The binder covers a patch of helices, strands and loops on a DNA-binding response regulator of the OmpR family from Rhizorhapis. On this surface, leucines and a glycine-containing loop lie among aspartates and arginines.

The target, possibly one domain of the full protein: MRVAIADQDLQTAGRLKQFVEEMGHNAIVFTSGGQLITQLQRDVFDLLILGWRLSDRTGLEVLRSTTSNIPTAPLILMVNDSGNNEDAAAALHGGADDYVVLPVDSEILHARIAALLRRSGGKDLPANAPQRFGPYYFDPKQSCVEMNDQKVVLTAKEFALAMLFFRNAERALSRPYLSQIIWNKIAGLPSRTLDMHVSRIRSKLRLGPENGFRIVTIFGYGYRLERCGEETRRP

The starting design, a helical minibinder of 78 residues: SEDDEALEARIEALEAELAEIFRERRALKAYLRKGGSNDPEAWREYQALFVEYQRLQRELLALEMEQARRRQERARAQ

Modelled complex:
């Protein structure tokens, strides 16, 4: 999972980053609301942990911005070091998914973050569990996909990328998101590496209307796996 | 034991209820933000679901901590 942490206080952000990383997730810290909003327009995060104050604006101002002009909005946990009821109500009305007053017991904070991350994917299956998506049966133990009674052998990266797309059907995934999740690279993955893997997956799995799924390119952003092949209702 | 099975069953039931409430809250949030903002009954339901979600999350955490405690006691008894 990728987590954005936004707070003007670097000590608070640093503790939150450590919590998230100890849970086995990737964390990126922002102190500026403007930088965060710009990044959300070009990247994907599964969770945003949003402080009440940032260097250039309030957390509430950022919260309002996350509901527009962002292709894939994260779940939002707001954190506040002031525990008044007006602030909690404002966060809920602004669209936060959960709200926590700091300081809080680390076990409670872990449970809140874990619950949101568990619910953000909409999947309760283990990462290595076999799964079926339409005509495709994914077997992680063998790094293969079975379709039409034939095994399609994929490289480890091809399999991981395909599984990621199918588990996130209809969700736009940015190039940085795909690079970090599949190749564990925050920066430095050549663009052609990702594009070649997508092309190989399209070809090897014969993605298209006949099989009910396609991967579309979102120019300047990344890719999205879409269901297709049924009689399309116009929008 | 039967007590351990009852605890696990309660944890599973709470998790399912929390997941349902989470989905309902997100659907109401979407409705309220698109054009339902003048619907005071929907706002009251949204707030009520948030309060219930928080209450059930606290209960779930307490049960999960109790389950972990029982496992530690059994591990030491071996």
């Amino acid at each position: 999972m990728r987590v954005a942490i936004a707070d003007q206080d670097l000590q608070t952000a640093g503790r939150l980053k450590q919590f998230v990383e100890e849970m086995g997730h990737n964390a990126i810290v922002f102190t500026s609301g403007g930088q965060l909003i710009t990044q959300l327009q070009r990247d994907v995060f599964d969770l945003l942990i949003l402080g009440w104050r940032l260097s250039d604006r309030t957390g509430l101002e950022v919260l309002r911005s996350t509901t527009s002009n962002i292709p894939t909005a994260p779940l939002i946990l707001m954190v506040n070091d002031s525990g008044n009821n007006e602030d909690a109500a404002a966060a809920l009305h602004g669209g936060a998914d959960d709200y926590v007053v700091l300081p809080v017991d680390s076990e409670i904070l872990h449970a809140r973050i874990a619950a949101l991350l568990r619910r953000s994917g909409g999947k309760d299956l283990p990462a290595n569990a076999p799964q079926r998506f339409g005509p495709y049966y994914f077997d992680p133990k063998q790094s293969c996909v079975e379709m039409n009674d034939q095994k399609v052998v994929l490289t480890a990266k091809e399999f991981a990328l395909a599984m990621l797309f199918f588990r996130n059907a209809e969700r736009a995934l940015s190039r940085p998101y795909l690079s970090q999740i599949i190749w564990n690279k925050i920066a430095g993955l050549p663009s052609r590496t990702l594009d070649m893997h997508v092309s190989r997956i399209r070809s090897k799995l014969r993605l298209g209307p006949e099989n009910g799924f396609r991967i579309v390119t979102i120019f300047g952003y990344g890719y999205r796996l879409e269901r297709c092949g049924e009689e399309t209702r116009r929008p | 034991s039967e007590d351990d099975e009852a605890l696990e069953a309660r944890i599973e039931a709470l998790e399912a209820e929390l997941a349902e409430i989470f989905r309902e809250r997100r659907a109401l949030k979407a409705y309220l933000r698109k054009g339902g903002s003048n619907d005071p009954e929907a706002w009251r339901e949204y707030q009520a679901l948030f309060v219930e979600y928080q209450r059930l999350q606290r209960e779930l955490l307490a049960l999960e901590m109790e389950q972990a405690r029982r496992r530690q006691e059994r591990a030491r008894a071996q």

Every structure and outcome here comes from computed predictions of the interface, not from measured binding. Each trial alters the baseline, the best design so far.

What happens with Gln54Trp, on the binder's second helix? The replacement is predicted to impair binding. Gln54 hydrogen-bonds to the target's Asp98 and Arg112, whereas the variant cannot be placed reliably. A bulky indole probably suits this charged spot poorly, and the starting design remains the baseline.

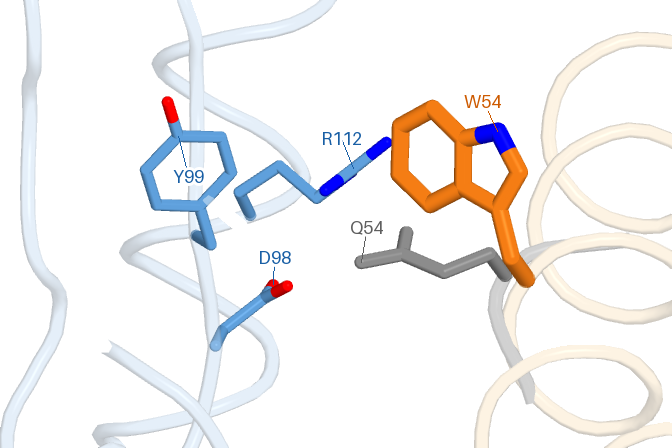
Gln54Trp is overlaid on the earlier pose, with the old side chain gray, the new one orange, and target residues Asp98, Tyr99 and Arg112 blue. In every panel, a dashed line is a polar contact in that particular model; a bond that most other predictions lack is treated as absent in the text.

How do Tyr46Arg and Tyr53Phe, on the same helix, fare together? The variant is less likely to bind, by the model, and is dropped. Tyr46 rests against the target's Leu92, while Tyr53 lies along its Arg119 and hydrogen-bonds to it. No dependable pose emerges afterward. Either a charge beside leucine or the missing hydroxyl at position 53 could be responsible.

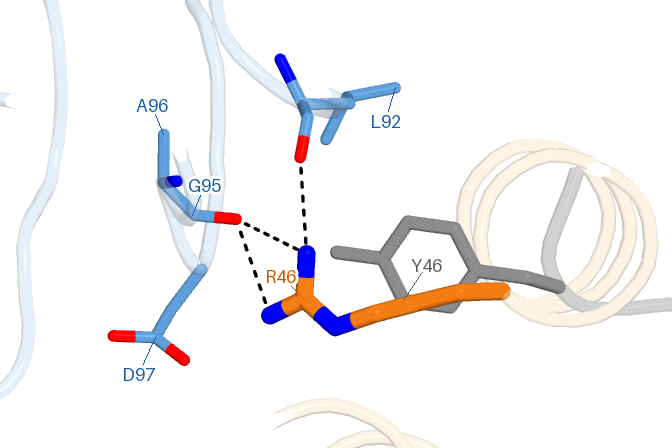
Tyr46Arg is shown with target residues Leu92, Gly95, Ala96 and Asp97.

What about Ala19Met on the first helix with Phe50Gln on the second? This design is expected to be a weaker binder, so the baseline stands. Ala19 only grazes the target's Arg119, and Phe50 sits against its Leu92. The new contacts are uncertain, but glutamine may give up useful nonpolar packing, or methionine may crowd the arginine.

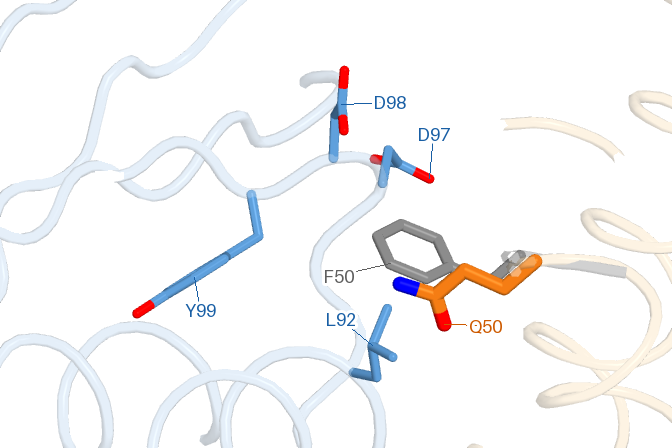
Phe50Gln is overlaid on the earlier pose, beside target residues Leu92, Asp97, Asp98 and Tyr99.

What follows from Glu15Leu and Leu18Tyr, both on the first helix? The pair is predicted to impair binding and is set aside. Glu15 forms salt bridges with the target's Arg118 and Arg119, and Leu18 just brushes the latter. The variant has no trustworthy pose. Leucine cannot make those bridges, though the larger ring at position 18 could also contribute.

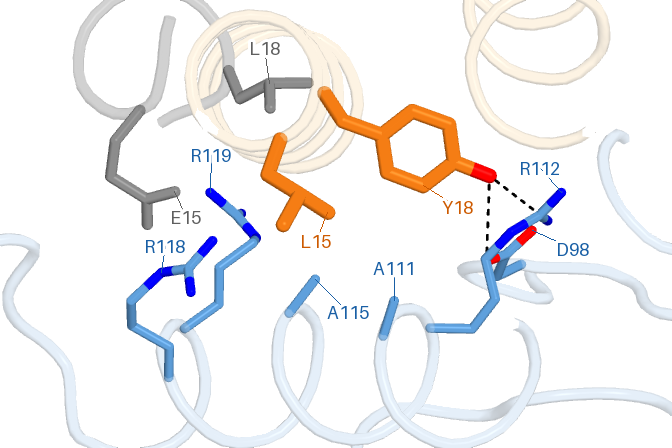
Glu15Leu and Leu18Tyr appear with target residues including Ala115, Arg118 and Arg119.

How does Gln54Thr compare with the baseline? By the model it is less likely to bind, and glutamine stays. The hydrogen bonds to the target's Asp98 and Arg112 give way to an uncertain arrangement. Threonine is short, branched and neutral, and may engage the arginine poorly, so polarity alone seems insufficient.

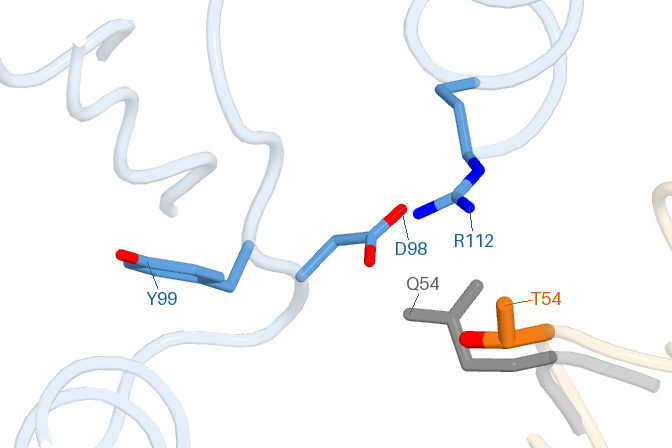
Gln54Thr is shown with target residues Asp98, Tyr99 and Arg112.

What does Glu15Leu do by itself? The result is expected to be a weaker binder and is discarded. Without the carboxylate that pairs with the target's Arg118 and Arg119, the binder again lacks a reliable placement. This trial isolates the replacement and suggests that the charge pairing matters.

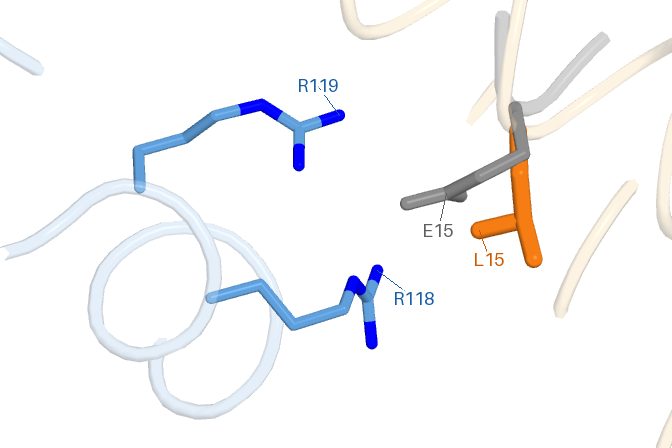
Glu15Leu is shown beside the target's Arg118 and Arg119.

What comes of Arg33Phe on the first helix with Leu61Phe on the second? Together they are predicted to improve binding, and both enter the baseline. Arg33 touches the target's Thr67 and hydrogen-bonds to its Gly94 backbone, while Phe33 lies against Thr67, Gly94 and Gly95. Phe61 keeps the leucine's contacts with the target's Ile108 and Ala111 and adds Glu107.

Glycines leave their backbone accessible to a flat ring, and broader packing may outweigh the lost hydrogen bonds, including one from binder Gln47 to target His93. Neither replacement can be credited alone.

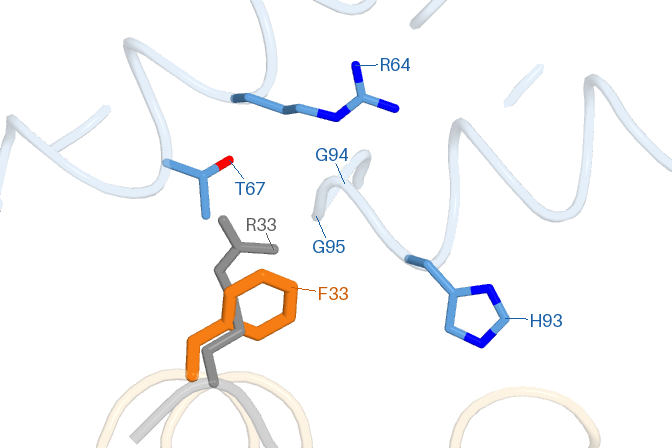
Arg33Phe appears with target residues including Thr67, Gly94 and Gly95.

Where do Phe22Tyr, on the first helix, and Phe61Met lead? The design is far less likely to bind, by the model, and both phenylalanines stay. Phe22 nestles among the target's Leu75, Leu116 and Arg119, and Phe61 covers its Glu107, Ile108 and Ala111. With no credible pose for the variant, a hydroxyl among leucines and the loss of a ring at position 61 are both plausible causes.

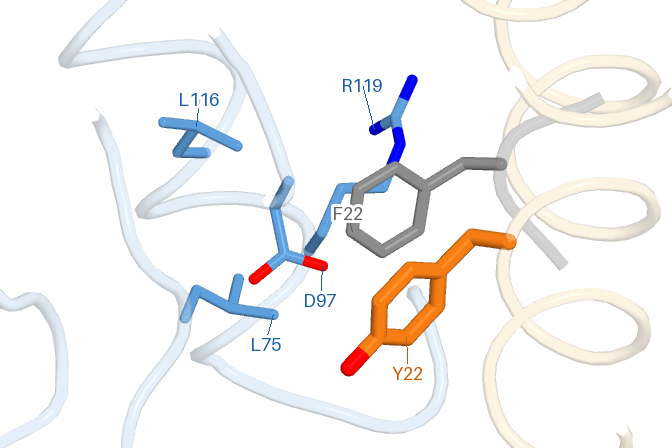
Phe22Tyr is shown with target residues Leu75, Asp97, Leu116 and Arg119.

And if Phe22Leu is combined with Phe50Tyr? This is expected to be a much weaker binder and is not kept. Leu22 retains the target's Leu75 and Arg119 and picks up Asp97, but loses Leu116. Phe50 in this baseline touches the target's Leu92 and Asp98, whereas Tyr50 touches only Leu92. Elsewhere, binder Arg26 gains a hydrogen bond to the target's Ala73 backbone, and binder Lys29 meets its Thr67. Leucine may underfill the site, although the contacts hardly explain so large a decline.

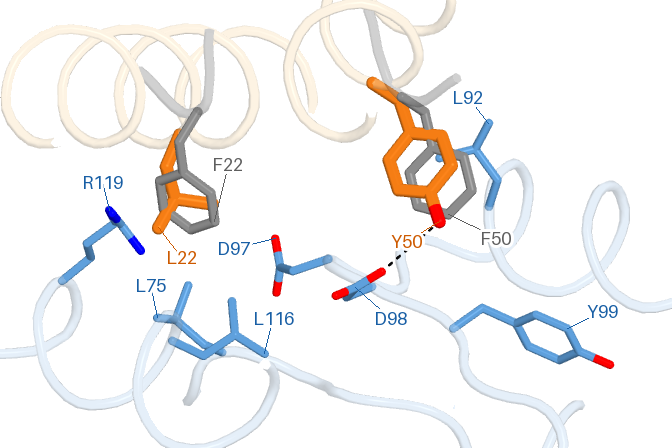
Phe22Leu and Phe50Tyr appear with target residues including Leu75, Leu92, Asp98 and Leu116.

What is the effect of Leu18Ala with Gln54Asp? The model makes this design more likely to bind, and it becomes the baseline. Position 18 skims the target's Arg119 before and after. Asp54 trades glutamine's hydrogen bonds for a salt bridge with the target's Arg112, while sitting near the like charge of Asp98. Binder Phe22 gains contact with target Asp97, and binder Arg25 and Gln57 lose hydrogen bonds to the target's Ala96 backbone and Asp98, respectively. The salt bridge plausibly outweighs these costs, but the alanine's share is unknown.

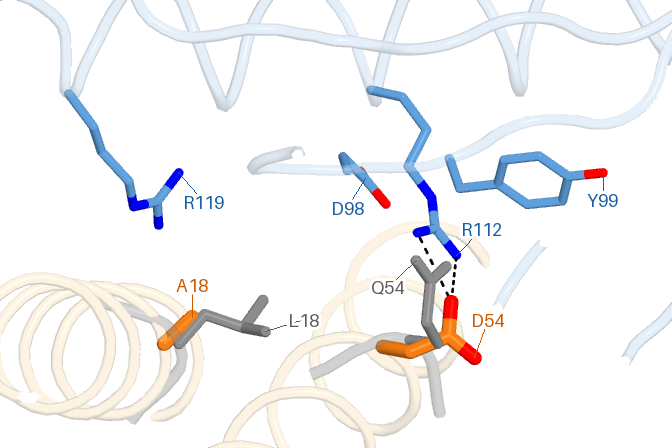
Gln54Asp and Leu18Ala are shown with target residues Asp98, Tyr99, Arg112 and Arg119.

How does Phe22Tyr behave alongside Arg58Gln, on the second helix? The combination is predicted to impair binding severely, leaving the baseline unchanged. Phe22 contacts the target's Leu75, Asp97, Leu116 and Arg119, and Arg58 lies near its similarly charged Arg112. The variant cannot be positioned with confidence. Since glutamine should ease that repulsion, suspicion falls on the tyrosine hydroxyl, though it is not tested alone.

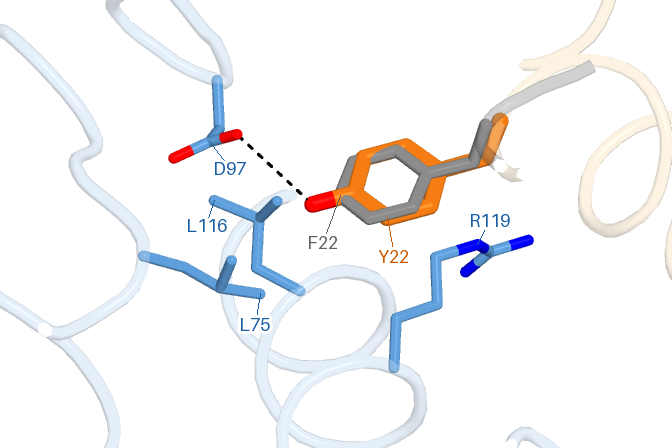
Phe22Tyr appears among target residues Leu75, Asp97, Leu116 and Arg119.

What do Arg25Gln, on the first helix, and Phe61His produce? The variant is expected to be a weaker binder and is passed over. Gln25 keeps the hydrogen bond to the target's Asp97 backbone, and His61 meets its Glu107 and Ile108 just as Phe61 now does. These unchanged contacts leave the result unexplained. A more polar ring, or the loss of positive charge near an aspartate, might matter.

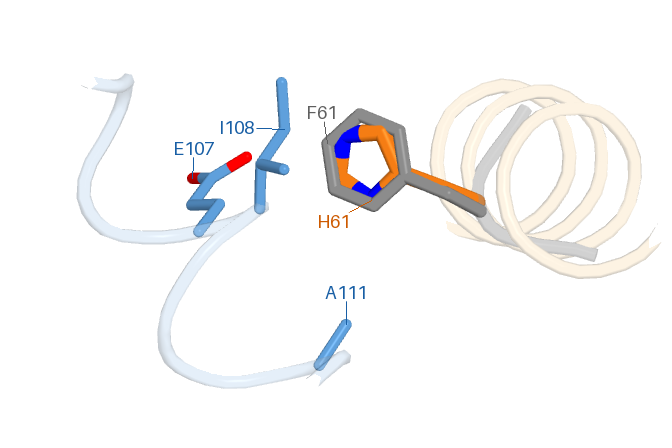
Phe61His is shown with target residues Glu107, Ile108 and Ala111.

What about Tyr46Phe alone? It is predicted to improve binding and joins the baseline. Tyr46 presses against the target's Leu92, whereas Phe46 only brushes Leu92, His93 and Gly95. Binder Arg25 shifts its hydrogen bonding from the target's Asp97 backbone to those of Leu92 and Ala96, and binder Gln47 loses contact with Leu92. The benefit may be indirect, with removal of the hydroxyl letting Arg25 settle against the loop.

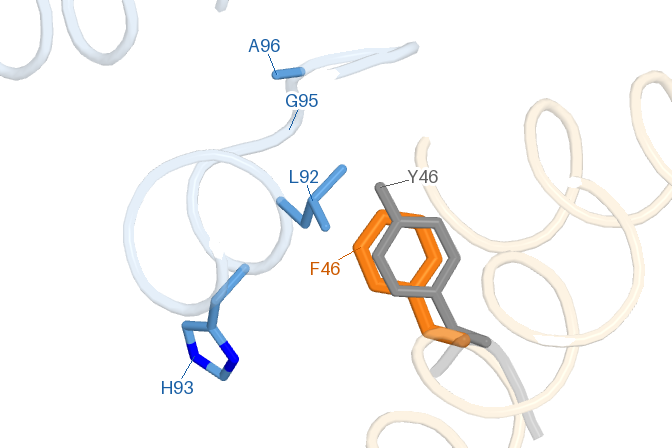
Tyr46Phe appears with target residues Leu92, His93, Gly95 and Ala96.

How does the design respond to Phe33Tyr and Phe61Tyr? It becomes far less likely to bind, by the model, and neither replacement is retained. Phe33 lies on the target's Thr67, Gly94 and Gly95, and Phe61 on its Glu107, Ile108 and Ala111, but the tyrosine variant finds no convincing pose. At least one site may lack room or a partner for a hydroxyl.

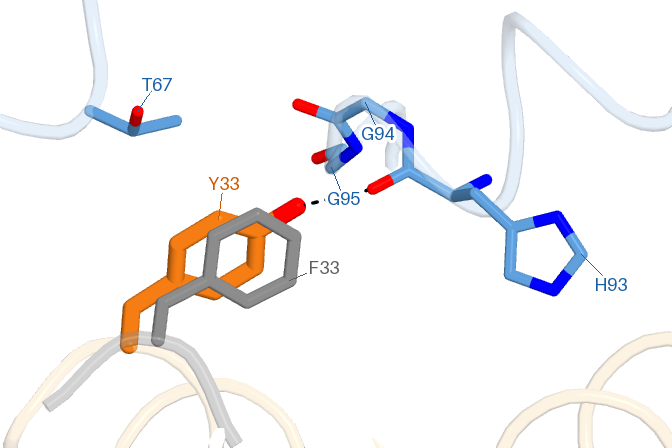
Phe33Tyr is shown with target residues Thr67, His93, Gly94 and Gly95.

What results from Ala30Glu, on the first helix, with Phe50Tyr? The design is expected to be a stronger binder, and both replacements are kept. Position 30 has no lasting contact with the target in either form. Tyr50 preserves the packing against the target's Leu92 and Asp98 and adds a hydrogen bond to Asp98. That bond may explain the gain, although Glu30 could act indirectly. The same tyrosine makes no such bond in the earlier trial with Phe22Leu, so its value may depend on its surroundings.

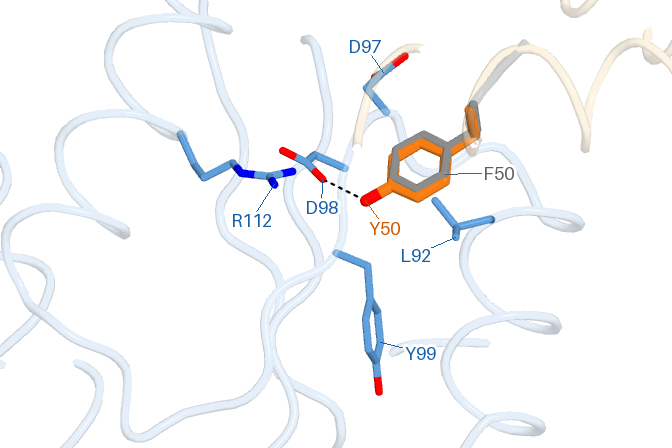
Phe50Tyr appears with target residues including Leu92, Asp98 and Arg112.

The best design overall carries Leu18Ala, Ala30Glu, Arg33Phe, Tyr46Phe, Phe50Tyr, Gln54Asp and Leu61Phe. Its interface is modelled with confidence, and it is expected to be a much stronger binder than the starting design.

Its sequence is: SEDDEALEARIEALEAEAAEIFRERRALKEYLFKGGSNDPEAWREFQALYVEYDRLQRELFALEMEQARRRQERARAQ

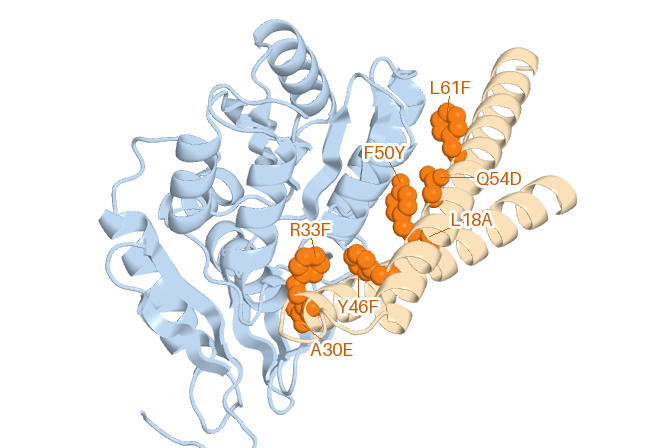
The final complex shows the target in pale blue and the binder in pale orange, with side chains that differ from the start as orange spheres.

Against this target, the predictions favor aromatic packing flanked by complementary charges. Phenylalanine suits binder position 22 against the target's Leu75 and Leu116, position 33 against its glycine loop, and position 61 against its Ile108. It is also preferred at the lightly contacting position 46, while tyrosine suits position 50 when it can bond to the target's Asp98. Acidic side chains are favored at position 15, facing the target's Arg118 and Arg119, and at position 54, facing its Arg112. Binder Arg25 and Lys29 hold the target's backbone, Arg26 pairs with its Asp97, and Trp43 covers its His93, though of these only Arg25 is varied.

The predictions disfavor leucine at binder position 15 and tryptophan or threonine at 54. Less certainly, because the replacements come in pairs, they also argue against exchanging the phenylalanines at 22, 33 and 61 for tyrosine, or those at 22 and 61 for smaller side chains.